# Nanobody substitutions against a molybdopterin synthase subunit

The target is the molybdopterin synthase sulfur carrier subunit from unclassified Chloroflexota.

Target sequence: MARVRLPTVLRPLAGGATTIPIQASRLDALPAELRARQPKLAERVLAGDSFSEFVSVFVDGEDVRHLGSEVTLGDATEVTLLPAISGG

Starting nanobody, numbered sequentially along the chain: EVQLVESGGGVVQPGGSLRLSCAASGFTVSERPMYWYRQAAGIERELIAAIHSILGAMYVDSVKGRFTISRDNSENTMYLQMNSLRAEDTGLYYCATDKSLDYGSDDFYWGQGTLVTVSS

Every structure here, and every gain, loss or tie in binding, is a computational estimate rather than a measurement.

## 1. P33T and I54E

Binder P33 rests on target V9, and binder I54 on target F54, S86 and G87. Is predicted binding up, down or flat after P33T and I54E?

Result: Sharply down, so the starting design remains the parent sequence. No reliable bound arrangement emerges. A charge beside the target's F54 ring may be costly, but the substitutions are not tested separately.

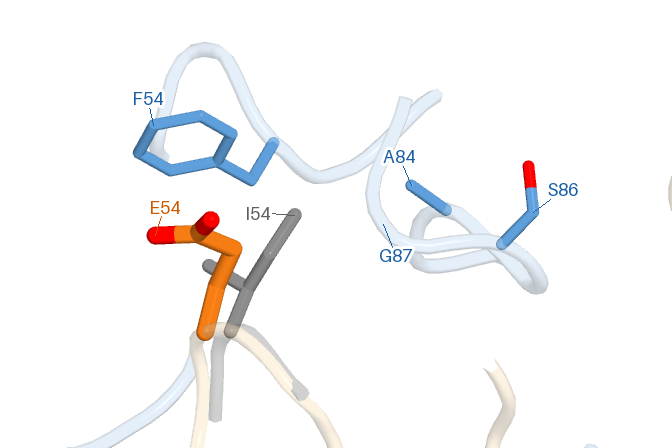
I54E near target F54, S86 and G87, with the old side chain gray, the new one orange and target residues blue. Dashes in these pictures mark polar contacts in a single prediction; a bond that most other predictions lack is treated as absent in the text.

## 2. L55Y

Binder L55 touches target P83, and its backbone hydrogen-bonds to target R44. Does L55Y give better predicted affinity than the parent sequence has?

Result: No, far poorer, and L55 stays. The binder's placement becomes uncertain, suggesting that tyrosine is too bulky or polar for this site.

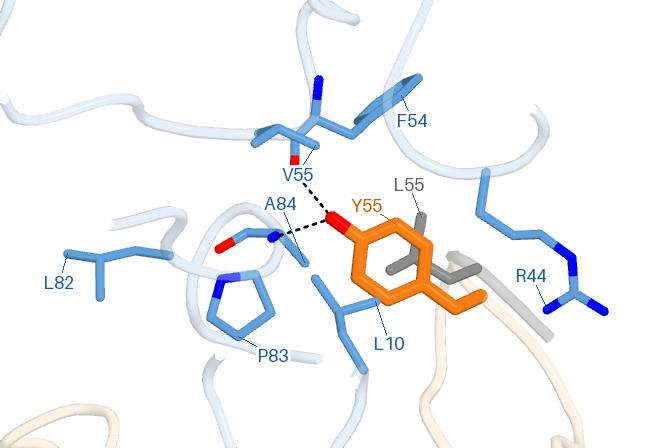
L55Y among target L10, R44, F54 and P83.

## 3. Y59V and Y103M

Binder Y59 grazes target P12. Binder Y103 lies against target P7, L82, P83 and I85, hydrogen-bonding to the P83 backbone. Do Y59V and Y103M do anything to binding?

Result: Not really; the prediction is neutral, and neither is kept. M103 meets target V9, P83 and I85 without the hydrogen bond, so flexible nonpolar packing may stand in for the ring.

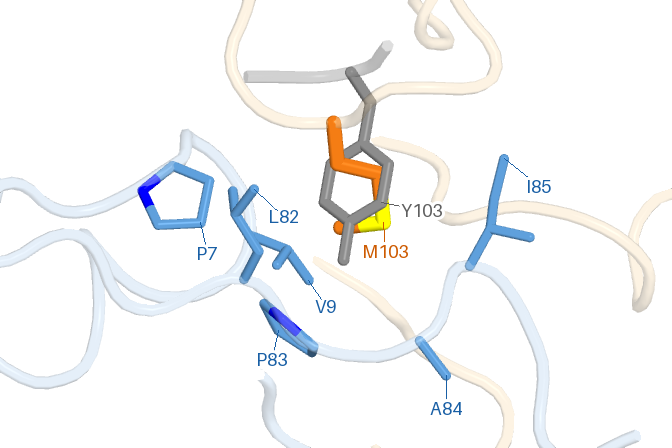
Y103M beside target V9, P83 and I85.

## 4. Y35A, G56F and Y103N

Binder Y35 covers target T8 and V9, G56 brushes target R44, and Y103 occupies the patch around target P83. What do Y35A, G56F and Y103N do to the strength of the complex?

Result: They are predicted to weaken it greatly and are dropped. No dependable structure emerges. Removing two aromatic rings could strip away packing, while replacing glycine could strain CDR2.

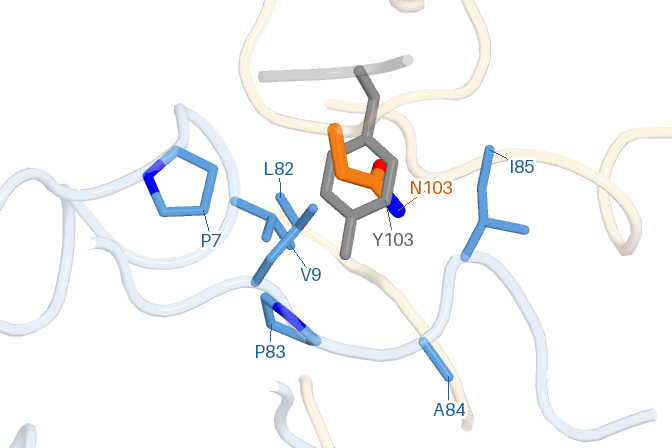
Y103N overlaid on the parent pose, near target P7, L82, P83 and I85.

## 5. A50K

Binder A50, in CDR2, sits against target V9. Up, down or flat: where does modelled binding go with A50K?

Result: Far down, and A50 stays. The binder cannot be placed with confidence, probably because a long, charged lysine fits poorly where a methyl group meets valine.

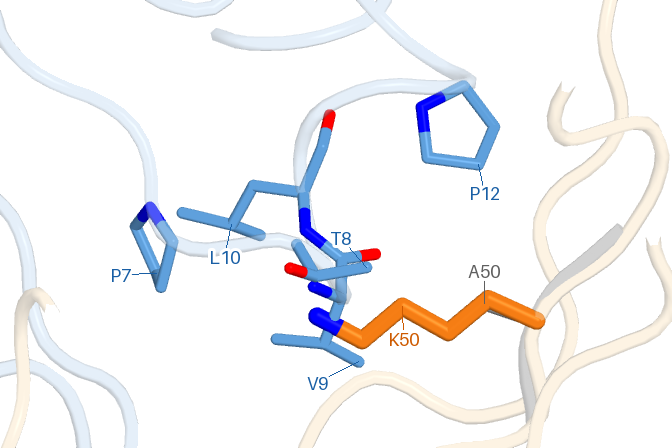
A50K overlaid on the parent pose, near target T8, V9 and P12.

## 6. A57W, Y103M and G104Y

The binder's A57 backbone hydrogen-bonds to target R44, Y103 lies around target P83, and G104 has no consistent partner. Do A57W, Y103M and G104Y improve predicted affinity?

Result: No, it is poorer, and the parent sequence stands. W57 keeps the backbone bond, M103 touches target L82, P83 and I85, and Y104 reaches target R5 and T80. However, binder L47 loses target T8, and binder S53 loses target G87. Since Y103M appears tolerated in variant 3, the added rings are the likelier burden.

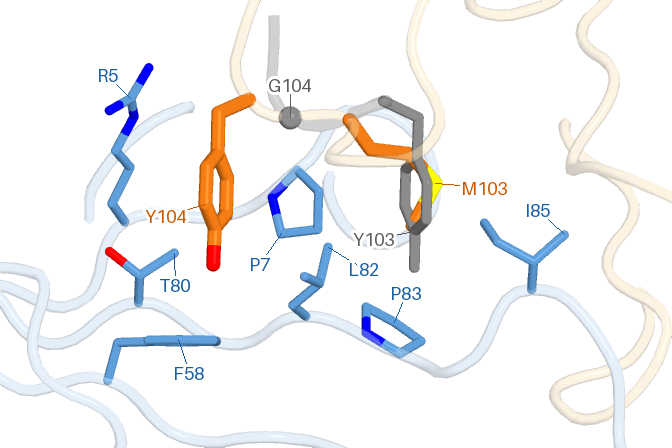
Y103M and G104Y near target R5, T80, L82 and P83.

## 7. S53N

Binder S53 hydrogen-bonds to the backbone of target G87. Does S53N affect binding at all?

Result: Not noticeably in the prediction, so S53 stays. N53 touches and hydrogen-bonds to target S86, while binder I54 loses target S86 and G87. This looks like an even trade along the target's tail.

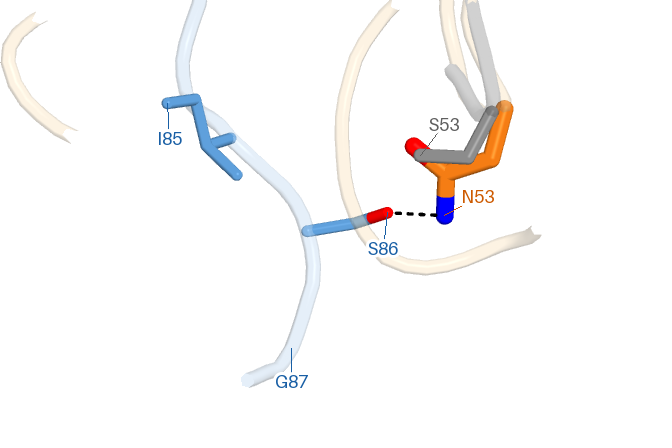
S53N beside target I85, S86 and G87.

## 8. Y59F and G104I

Binder Y59 only skims target P12, and G104, in CDR3, makes no lasting contact. What do Y59F and G104I do to the complex's computed strength?

Result: They strengthen it, and this variant becomes the parent sequence. F59 still skims target P12, while I104 settles against target R5, plausibly along its hydrocarbon stem. That packing may outweigh binder S53's lost bond to target G87, though G104I is not tested alone.

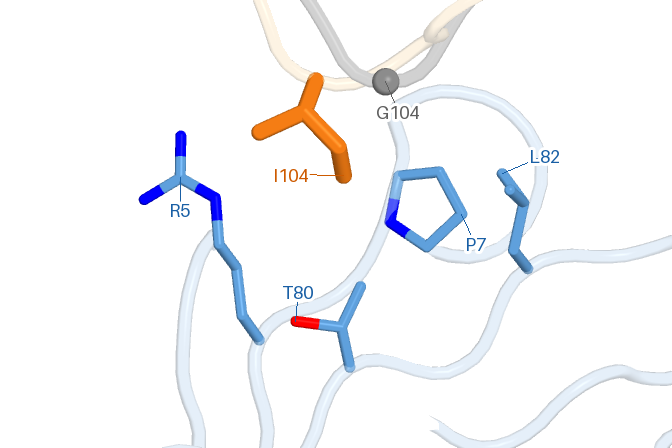
G104I near target R5, P7, T80 and L82.

## 9. E31D, I54G and F59Y

Binder E31 grazes target I85 and S86, binder I54 leans on target F54, and binder F59 brushes target P12. Is predicted binding up, down or flat after E31D, I54G and F59Y?

Result: Up, and all three carry forward. The new residues make only faint contact, but their neighbours shift. Binder L55 trades target P83 for target F54 and V55, and binder M58 gains target L10, although binder H52 and L101 lose some packing. Glycine may let CDR2 settle more comfortably, but its share of the gain is unknown.

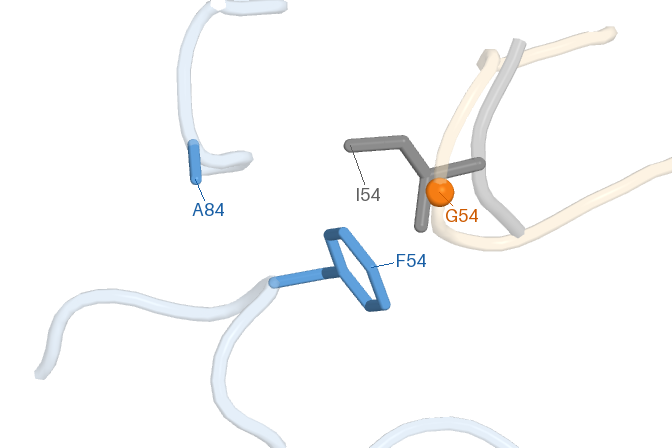
I54G beside target F54 and A84.

## 10. M58L, D106T and F108Q

Binder M58 contacts target V9, L10, P12, L13 and R44. Binder D106 hydrogen-bonds to target T8 and forms a salt bridge with target R11, while binder F108 covers T8. Do M58L, D106T and F108Q give better modelled affinity?

Result: No, much poorer, and none is kept. L58 holds only target P12 and L13, T106 barely reaches target R11, and Q108 barely reaches target T8. Losing both a charge pair and nonpolar packing probably explains the drop.

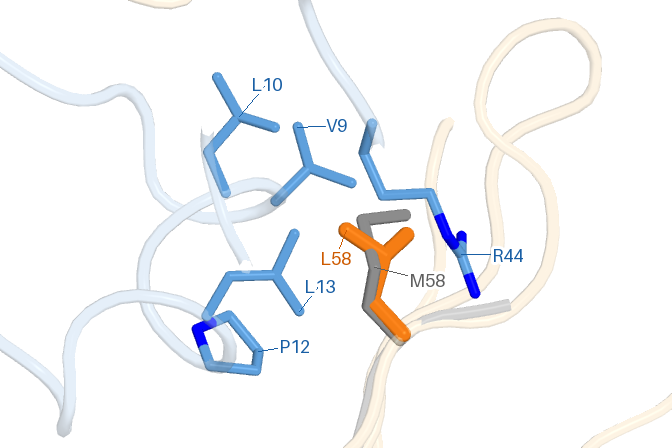
M58L among target V9, L10, P12, L13 and R44.

## 11. M58I

Binder M58 spans target V9, L10, P12 and L13 in a helix, plus target R44. Does M58I do anything to predicted binding?

Result: Yes, it strengthens it and joins the parent sequence. I58 retains target V9, P12 and L13, while binder L55 gains target L10 and P83 and releases target V55. The compact, branched isoleucine may fit the helix while leaving room for L55.

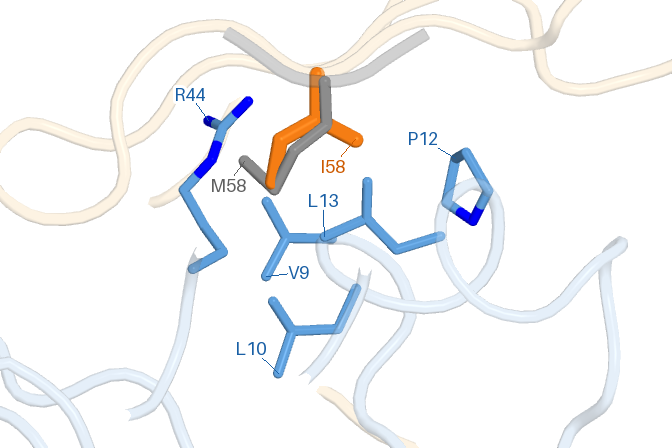
M58I among target V9, L10, P12, L13 and R44.

## 12. L55D, D98N and D102F

Binder L55 now nestles among target L10, F54 and P83. Binder D98 and D102 graze target T8 and L82, respectively. What do L55D, D98N and D102F do to the strength of the complex?

Result: They severely weaken it in the prediction and are discarded. No trustworthy placement emerges. Burying aspartate in a nonpolar pocket is a likely cause, though the other substitutions may contribute.

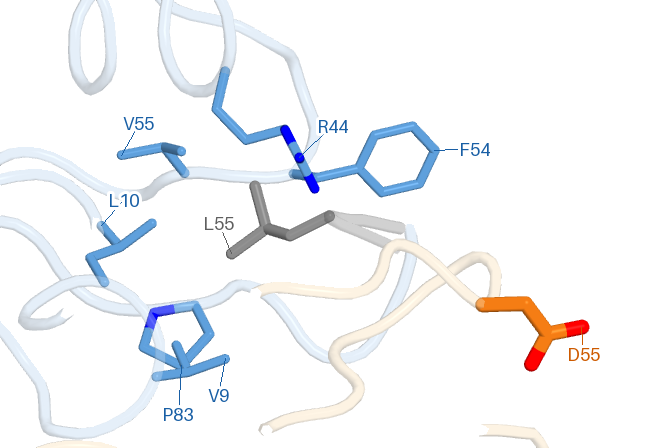
L55D overlaid on the parent pose, near target L10, F54 and P83.

## 13. G54F

Binder G54 makes only glancing contact with target F54. Does computed binding go up, go down or stay flat with G54F?

Result: Down, so glycine stays. The new ring touches target F54, A84 and S86, but binder P33 loses target P83. Bulk here may disturb how the loops sit, despite the added contacts.

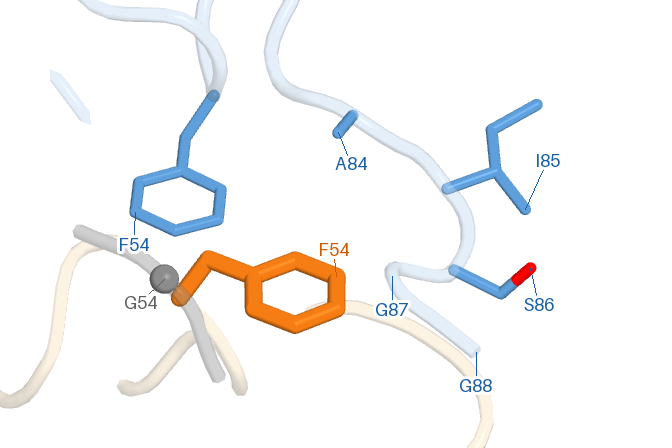
Binder G54F near target F54, A84 and S86.

## 14. G54M and L55D

Binder G54 skims target F54, while L55 fills the pocket of target L10, F54 and P83. Do G54M and L55D improve on the parent sequence's predicted affinity?

Result: No, it is far poorer, and both are dropped. As with the earlier L55D variant, the bound arrangement is uncertain. Buried charge is again a suspect, and bulk at binder position 54 may add to the cost.

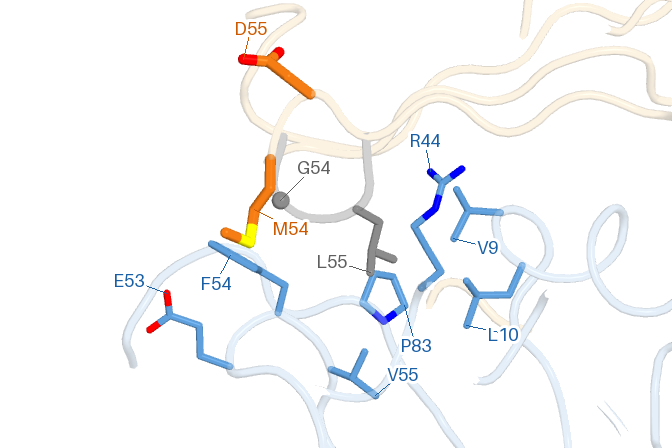
G54M and L55D overlaid on the parent pose, near target L10, R44, F54 and P83.

## 15. L101I

Binder L101, in CDR3, now has no regular target partner. Does L101I change binding at all?

Result: Not really; it is predicted to be neutral, and L101 stays. I101 also lacks a steady contact, so exchanging similar side chains probably matters little here.

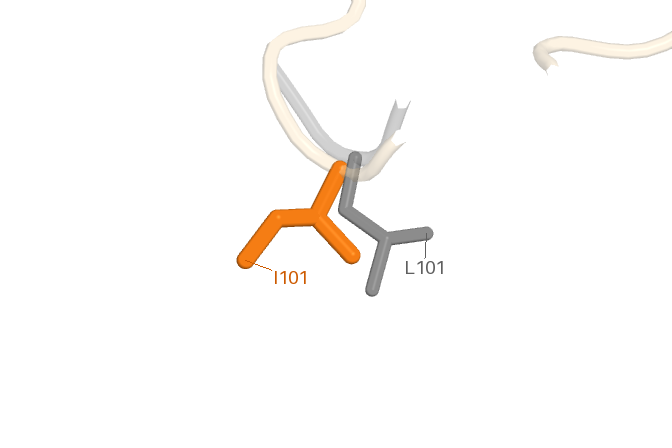
L101I, with no target residue close enough to draw.

## 16. A50I and I58F

Binder A50 and I58 both touch target V9, and I58 also meets target P12 and L13. What do A50I and I58F do to the complex's modelled strength?

Result: They weaken it greatly, and neither is kept. No convincing bound structure emerges. Two enlarged side chains may crowd the target helix around V9.

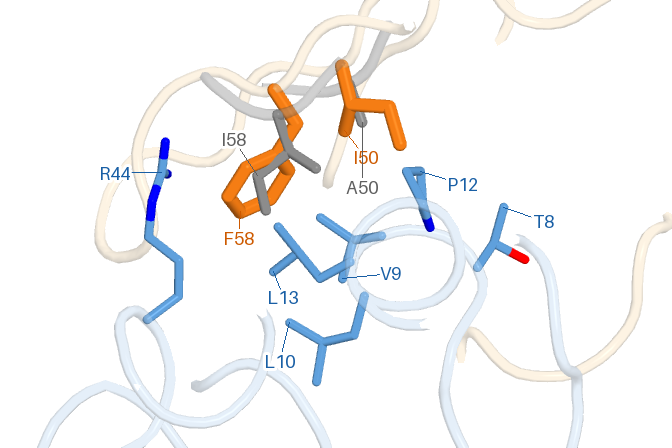
A50I and I58F near target V9, P12 and L13.

## What this target wants from a binder

The best design is variant 11, which carries E31D, I54G, M58I and G104I and is predicted to bind far better than the start.

Its sequence: EVQLVESGGGVVQPGGSLRLSCAASGFTVSDRPMYWYRQAAGIERELIAAIHSGLGAIYVDSVKGRFTISRDNSENTMYLQMNSLRAEDTGLYYCATDKSLDYISDDFYWGQGTLVTVSS

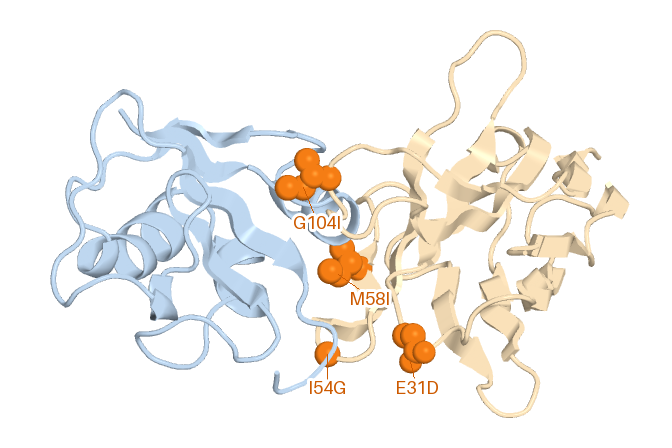
The final complex, with the target pale blue, the binder pale orange and side chains that differ from the start as orange spheres.

The predictions favor closely fitted nonpolar packing on the target helix from T8 to L13. The binder supplies aromatic Y35 and F108, a small A50 and a branched I58. Binder L55 fills the pocket of target L10, F54 and P83, apparently helped by glycine at binder position 54. In CDR3, aliphatic I104 lies against target R5, P7 and L82, while position 103 seems to accept tyrosine or methionine beside target P83.

Polar contacts complete the modelled interface. Acidic binder D106 and D61 pair with target R11 and K40, respectively, binder H52 hydrogen-bonds to the target's A84 backbone, and the CDR2 backbone holds target R44.

The predictions argue against lysine at binder position 50, phenylalanine at 54 and tyrosine at 55. Combined substitutions also warn against aspartate at 55, enlarging 50 and 58 together, and giving up the contacts of Y35, D106 and F108. Overall, they favor side chains that fit the available space over those that simply touch more of the target.